The target is the C-terminal domain-containing protein of the ATP-dependent RNA helicase HrpB type from Terriglobia; the sequence used here may be a single domain of it. The site combines a strand and its neighboring loops with one face of a helix.

The target sequence: MTPGRRSQRGSGFPEIAPERLRLPGGRQVRVHYERDQPPWIASRLQDFFGMRETPAVARGAVPLVVRLLAPNQRPMQMTSDLAGFWQRLYPQVRKELARRYPKHVWPERP

The starting binder, a 114-residue nanobody: QVQLVETGGGLVQPGGSLRLSCTASGFSLRLFMVTWYRQAPGKQRELVAVINSLGSETNYTDSVRGRFTISRDNTKNMVYLQMNSLKPEDTAVYYCNVMDDDSWGQGTQVTVSS

Modelled complex:
Amino acid sequence: MTPGRRSQRGSGFPEIAPERLRLPGGRQVRVHYERDQPPWIASRLQDFFGMRETPAVARGAVPLVVRLLAPNQRPMQMTSDLAGFWQRLYPQVRKELARRYPKHVWPERP
Amino acid sequence: QVQLVETGGGLVQPGGSLRLSCTASGFSLRLFMVTWYRQAPGKQRELVAVINSLGSETNYTDSVRGRFTISRDNTKNMVYLQMNSLKPEDTAVYYCNVMDDDSWGQGTQVTVSS
């Protein structure tokens, strides 16, 4: 009677505290679990195009801090409210990015 | 490499205040998150405060929260750390950085002593 048996993954419950997350477009990024800070991820801003909501761990209970990087890999912003970033801040950040990185595409509605 | 210049340190009594400044020559800070770190003798460099590119969000290590304020003036290409209610444990060399790698400036010494 094997077909009706629920299987469990091994120890550690990776879906509660995953080591990596997949972003839109397929890139995987490391999740940083550090004492004294909320868990966080970092990737270039473009890797988050198409993601409206802040990613979370612990089955949605713990939102991540997202560090949004410029093309030169230096952080421009950190936020735990990605939807709010797209709505309130991205329009101004986009103007500066277009000025500094004119060869990159910065859509108005990512 | 980007190298920032820190100024404004000095000797101050406990309870006193200092304002540190951070800028870069030939590099606009406007787009970038800027972080203040500090390093006391014999200790690891530790994060103190961080500010986003537009100044919209800030964060602080717990030991300085409520006493230190990070701010920026992008028209002057400057980032500031206002340090109030200083304590002897705040004694350190303070550095600003745009996340880092190998481009640390010389820092500015803050000494809190009676």

Numbering is sequential along each chain and follows no antibody scheme. On the target, a loop carrying Asn72, Arg74 and Pro75 leads into the strand Met76 to Thr79, and the helical face runs from Arg88 to Arg100.

Nothing here is measured in an assay: all structures and effects on binding are a model's predictions. Each trial makes one replacement in the parent sequence, the best nanobody so far.

## Trial 1: Ser56→Gly

Ser56→Gly, in CDR2, comes out ahead in the prediction. Serine rests against target Leu89, whereas glycine has no lasting contact. Binder Leu54 also leaves Leu89, while binder Ser53 gains a backbone hydrogen bond to target Gln77. Glycine's flexibility may let the loop settle against the strand. The replacement is carried forward.

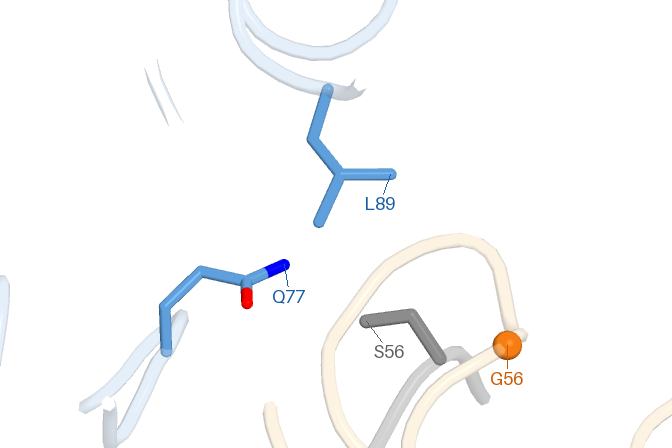
Ser56→Gly near target Gln77 and Leu89, with the old side chain gray, the new residue orange and the target blue. In every panel, a dashed line is a polar contact in that particular model; the discussion ignores those that don't recur across predictions.

## Trial 2: Met33→Tyr

With Met33→Tyr, in CDR1, predicted binding is far weaker. Methionine lies along target Pro75, Met76, Gln77 and Met78, and its backbone hydrogen-bonds to that of Pro75. The variant cannot be placed reliably, perhaps because a rigid ring does not fit where a flexible chain does. Met33 stays.

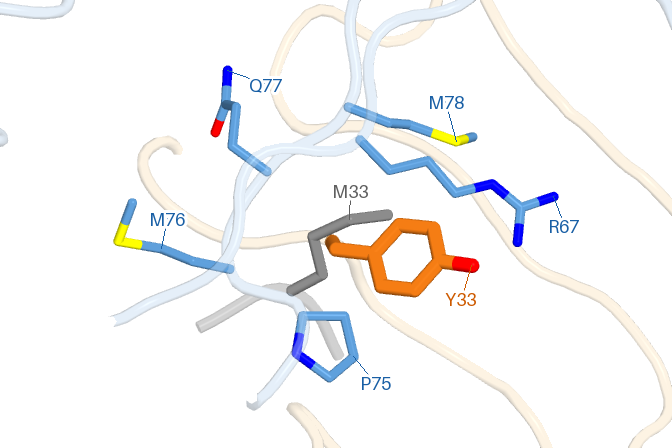
Met33→Tyr beside target Arg67 and Pro75 through Met78.

## Trial 3: Val98→Gln

Val98→Gln, in CDR3, increases predicted affinity. Valine only leans on target Arg74; glutamine keeps that contact and adds a hydrogen bond, which probably explains the gain. Meanwhile, binder Met99 shifts from target Pro75 to Arg67, and binder Asp100 loses a salt bridge with Arg74. Gln98 joins the parent sequence.

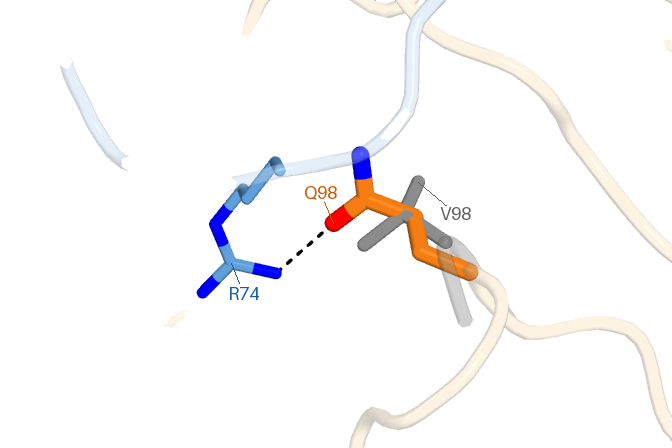
Val98→Gln next to target Arg74.

## Trial 4: Met33→Tyr

Tried with Gln98 in place, Met33→Tyr again ranks far worse and is dropped. Methionine's contacts along the target strand give way to an uncertain binding geometry, so the CDR3 change offers no rescue.

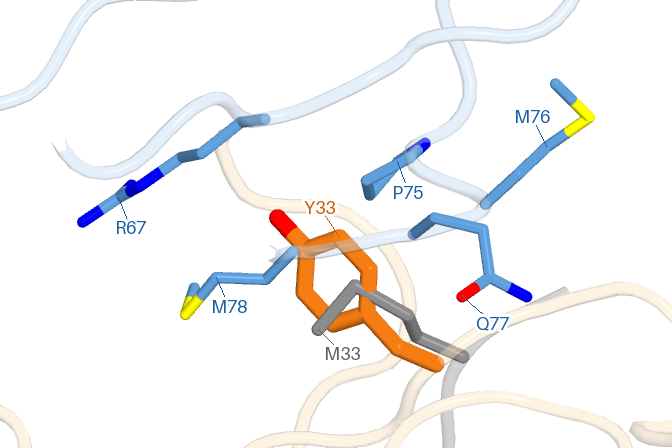
Met33→Tyr with target Arg67, Pro75, Met76, Gln77 and Met78.

## Trial 5: Met99→Val

The CDR3 replacement Met99→Val underperforms in silico. Methionine reaches target Arg67 and Met78, while the shorter, branched valine only grazes Pro75. New contacts from binder Leu31 to target Glu96 and binder Phe32 to target Ala70 apparently cannot offset the lost reach. Met99 remains.

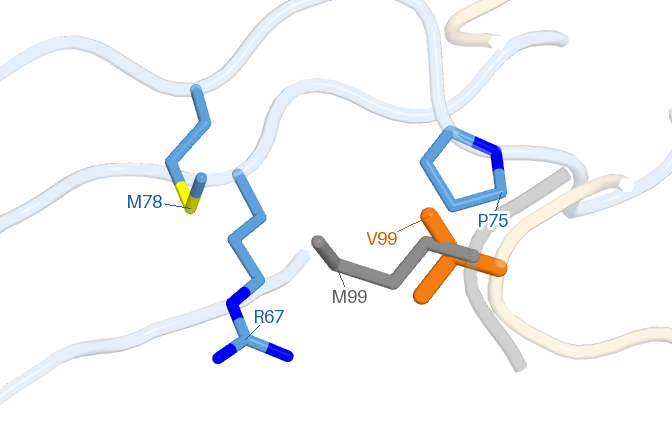
Met99→Val among target Arg67, Pro75 and Met78.

## Trial 6: Phe32→Met

Predicted affinity decreases with Phe32→Met, in CDR1. The phenyl ring touches target Asn72, Arg74, Met76 and Arg100, spanning loop, strand and helix. Methionine merely brushes Arg74 and Pro75, suggesting that hydrophobicity alone cannot substitute for a broad, flat ring. The parent sequence is unchanged.

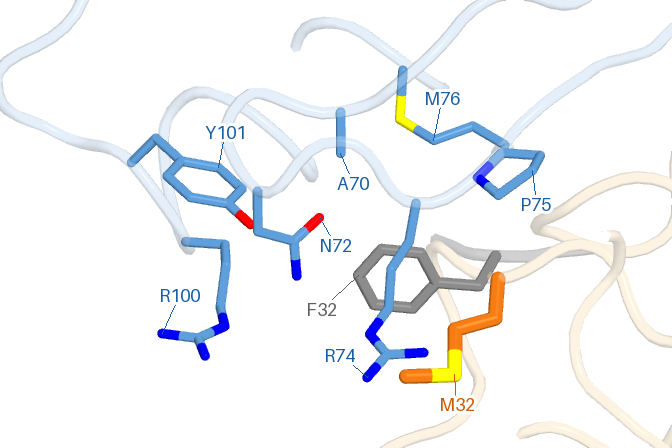
Phe32→Met with target Asn72, Arg74, Pro75, Met76 and Arg100.

## Trial 7: Glu57→Arg

Glu57→Arg, in CDR2, ranks about level with the parent sequence. Glutamate hydrogen-bonds to target Thr79, whereas arginine finds no steady partner, and several contacts shift elsewhere. Since even a charge reversal is tolerated, that bond seems dispensable. Glu57 is retained.

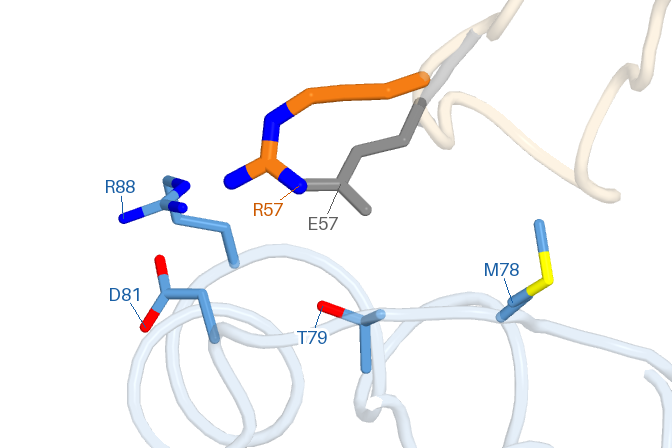
Glu57→Arg near target Met78, Thr79, Asp81 and Arg88.

## Trial 8: Phe32→Arg

Phe32→Arg comes out behind in the prediction and is discarded. Of the ring's partners, arginine keeps only target Arg74, bringing like charges together, and binder Gln98 loses its hydrogen bond to that residue. Repulsion may add to the cost of losing the ring.

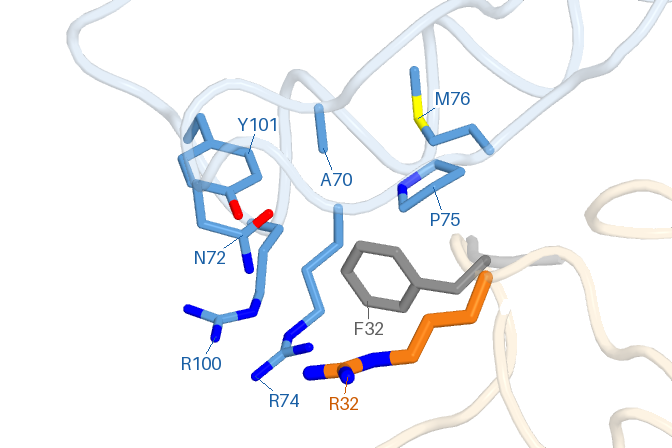
Phe32→Arg beside target Asn72, Arg74, Met76 and Arg100.

## Trial 9: Leu31→Phe

Leu31→Phe, in CDR1, sharply decreases predicted affinity. Leucine nestles against Met76 of the target strand and Leu97 of its helix. The variant yields no trustworthy complex, so crowding by the larger ring is only a plausible explanation. Leu31 stays.

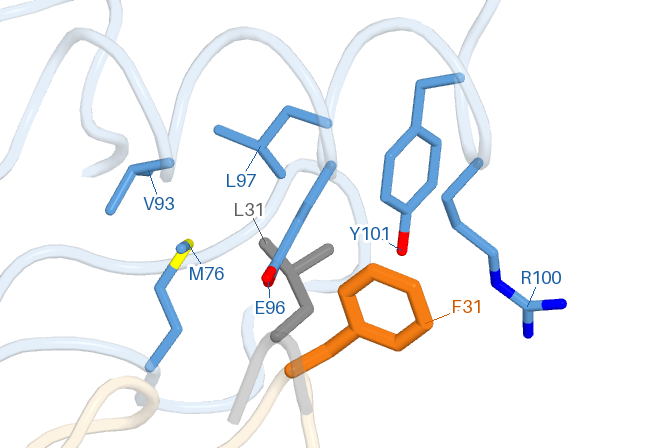
Leu31→Phe among target Met76, Val93, Glu96, Leu97 and Arg100.

## Trial 10: Met33→Pro

Met33→Pro ranks far worse and is set aside. No dependable binding arrangement emerges. Proline lacks both methionine's reach and a backbone NH, so it may disrupt the packing along the strand as well as the backbone pairing with target Pro75.

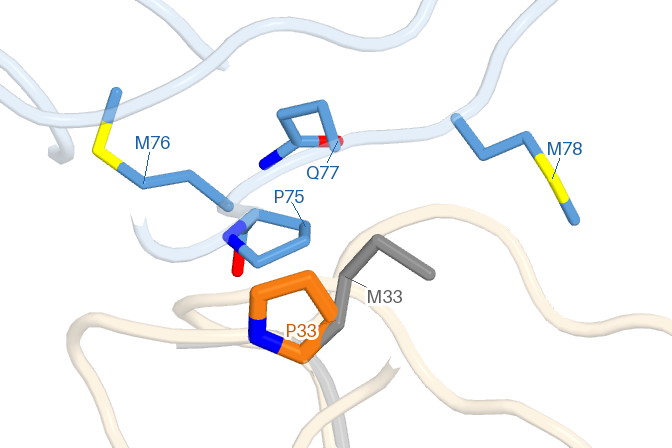
Met33→Pro overlaid on the parent's pose, with target Pro75 through Met78.

## Trial 11: Glu57→Tyr

Predicted binding is weaker with Glu57→Tyr, which is not kept. The hydrogen bond to target Thr79 is exchanged for packing against Met78, and, among other shifts, binder Leu54 leaves target Glu96. Arginine loses the same bond without penalty, so the contacts do not clearly explain this result.

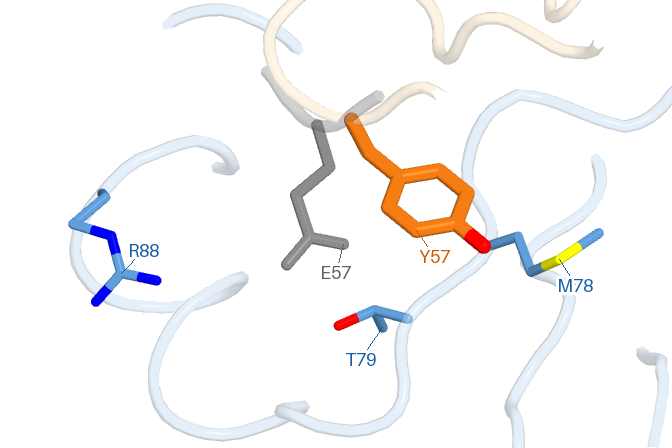
Glu57→Tyr near target Met78, Thr79 and Arg88.

## Trial 12: Leu31→Ala

Leu31→Ala falls far behind in the prediction and is dropped. The model cannot settle on a complex, and a methyl group is probably too short to replace leucine against target Met76 and Leu97. Together with the phenylalanine result, this suggests a space that is selective for size.

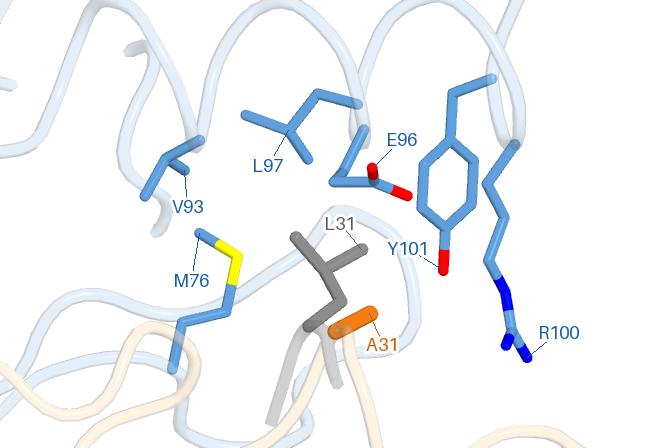
Leu31→Ala overlaid on the parent's pose, with target Met76, Val93 and Leu97.

## Trial 13: Phe32→Ile

Phe32→Ile ranks worse than the parent sequence. Isoleucine gives up the ring's contacts and only skims target Pro75. Flexible, charged and branched substitutes have now all fallen short, which points to the aromatic shape as the useful feature. Phe32 remains.

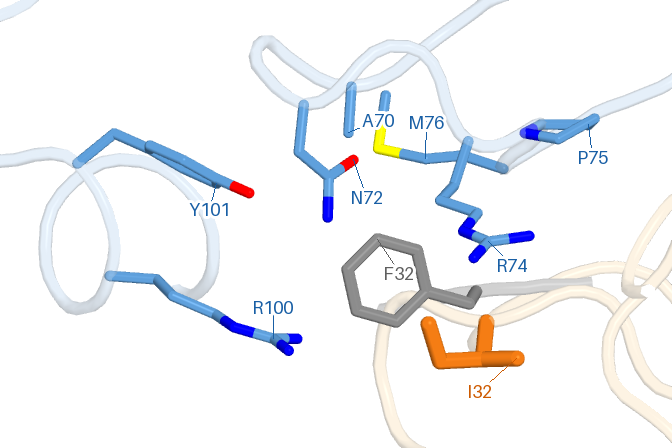
Phe32→Ile with target Asn72, Arg74, Pro75, Met76 and Arg100.

## Trial 14: Leu31→Tyr

Leu31→Tyr underperforms in silico by a wide margin and is rejected. Once again the variant has no reliable placement. A bulky ring with a polar hydroxyl seems poorly matched to leucine's hydrophobic spot between target Met76 and Leu97.

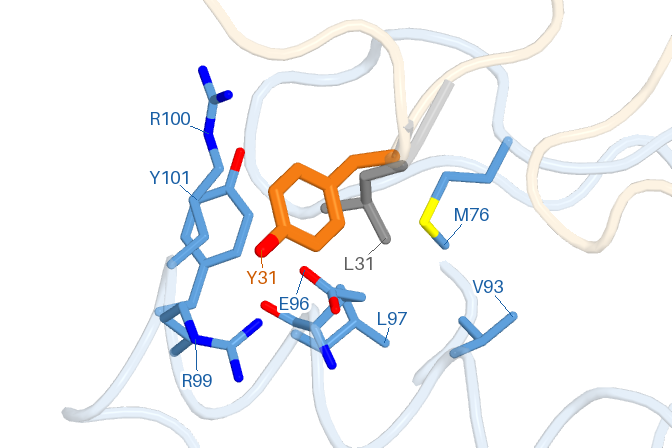
Leu31→Tyr overlaid on the parent's pose, with target Met76, Glu96, Leu97 and Arg100.

## Trial 15: Asp100→Thr

With Asp100→Thr, in CDR3, predicted binding is stronger. Aspartate has no stable target contact in the parent sequence, and threonine only lightly meets target Arg74 and Pro75. The benefit may be indirect: binder Asp102 gains a salt bridge with Arg74 and binder Phe32 reaches target Ala70, although binder Met99 leaves target Arg67. Thr100 is carried forward.

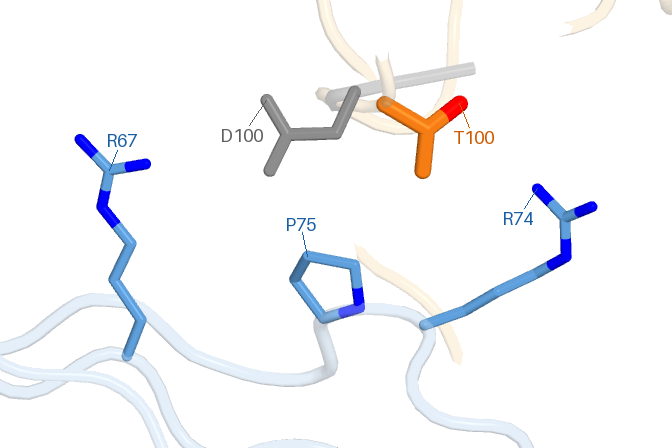
Asp100→Thr near target Arg67, Arg74 and Pro75.

## Trial 16: Met33→Tyr

On the parent sequence carrying Thr100, Met33→Tyr once more comes out far behind in the prediction. Methionine still lies along target Pro75 to Met78, while the variant has no convincing fit. The same result in three backgrounds suggests a local mismatch, and Met33 is kept.

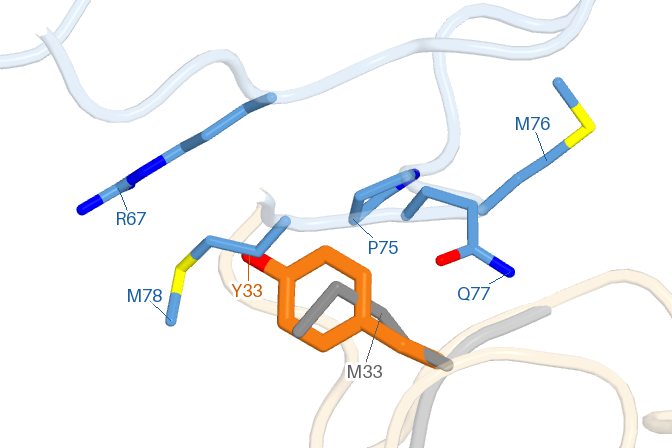
Met33→Tyr alongside target Arg67 and Pro75 through Met78.

## Trial 17: Gln98→Val

The reversion Gln98→Val greatly decreases predicted affinity. Valine still contacts target Arg74, but its side chain cannot hydrogen-bond to it, and binder Phe32 loses touch with target Met76. Contacts gained by binder Ser53, Met99 and Thr100 do not compensate. This supports the value of a polar partner for Arg74, and Gln98 stays.

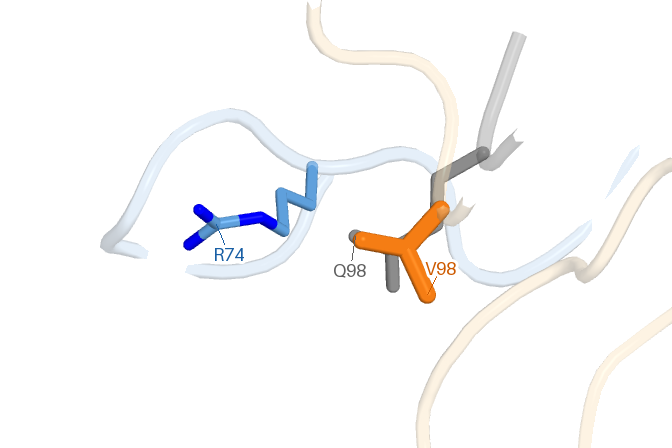
Gln98→Val next to target Arg74.

## Trial 18: Phe27→His

Phe27→His, in CDR1, outperforms the parent sequence in silico and is kept. Phenylalanine lies against target Arg100, whereas histidine makes only glancing contact with target Arg74. Binder Met33 gains a backbone hydrogen bond with target Met76, and binder Glu57 and Thr100 now pack against target Leu89 and Arg74, respectively. In exchange, binder Ser53 loses a hydrogen bond to Met76 and binder Phe32 leaves target Ala70. The smaller, more polar ring may help by letting the loops reseat.

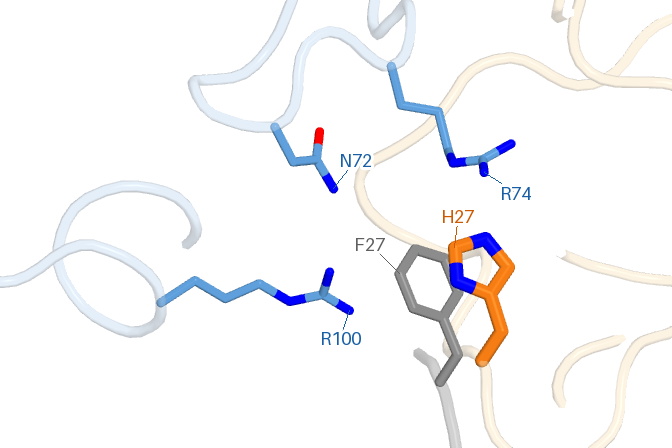
Phe27→His near target Asn72, Arg74 and Arg100.

## The resulting design

The best design overall carries Phe27→His/Ser56→Gly/Val98→Gln/Asp100→Thr. It ranks far better than the starting nanobody, and its interface is predicted with confidence.

Its sequence: QVQLVETGGGLVQPGGSLRLSCTASGHSLRLFMVTWYRQAPGKQRELVAVINSLGGETNYTDSVRGRFTISRDNTKNMVYLQMNSLKPEDTAVYYCNQMTDDSWGQGTQVTVSS

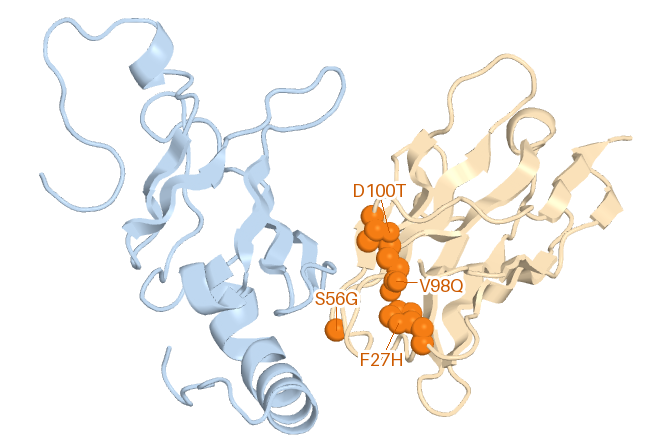
The final complex, with the target pale blue, the binder pale orange and the side chains that differ from the start as orange spheres.

## What this target wants from a binder

The predictions favor a closely fitted hydrophobic core in CDR1. That means leucine at binder position 31, between target Met76 and Leu97; phenylalanine at 32, spanning target Arg74 and Arg100; and flexible methionine at 33, with its backbone paired to target Pro75 and Met76. Binder Asn52 and Ser53 extend the hydrogen bonding along the strand, and binder Arg30 and Leu54 meet the helix, though none of these four is varied here.

Around target Arg74, the predictions favor polar partners in CDR3: glutamine at 98 for a hydrogen bond, and neutral threonine at 100, with Asp102 supplying the salt bridge. Binder position 99 does better with long methionine than with valine. Glycine at 56 and histidine at 27 appear to help through other residues' contacts.

The changes to avoid, according to the predictions, are enlarging or shrinking binder Leu31, removing the ring of Phe32, putting tyrosine or proline at 33 or tyrosine at 57, and giving up Gln98's hydrogen bond to target Arg74.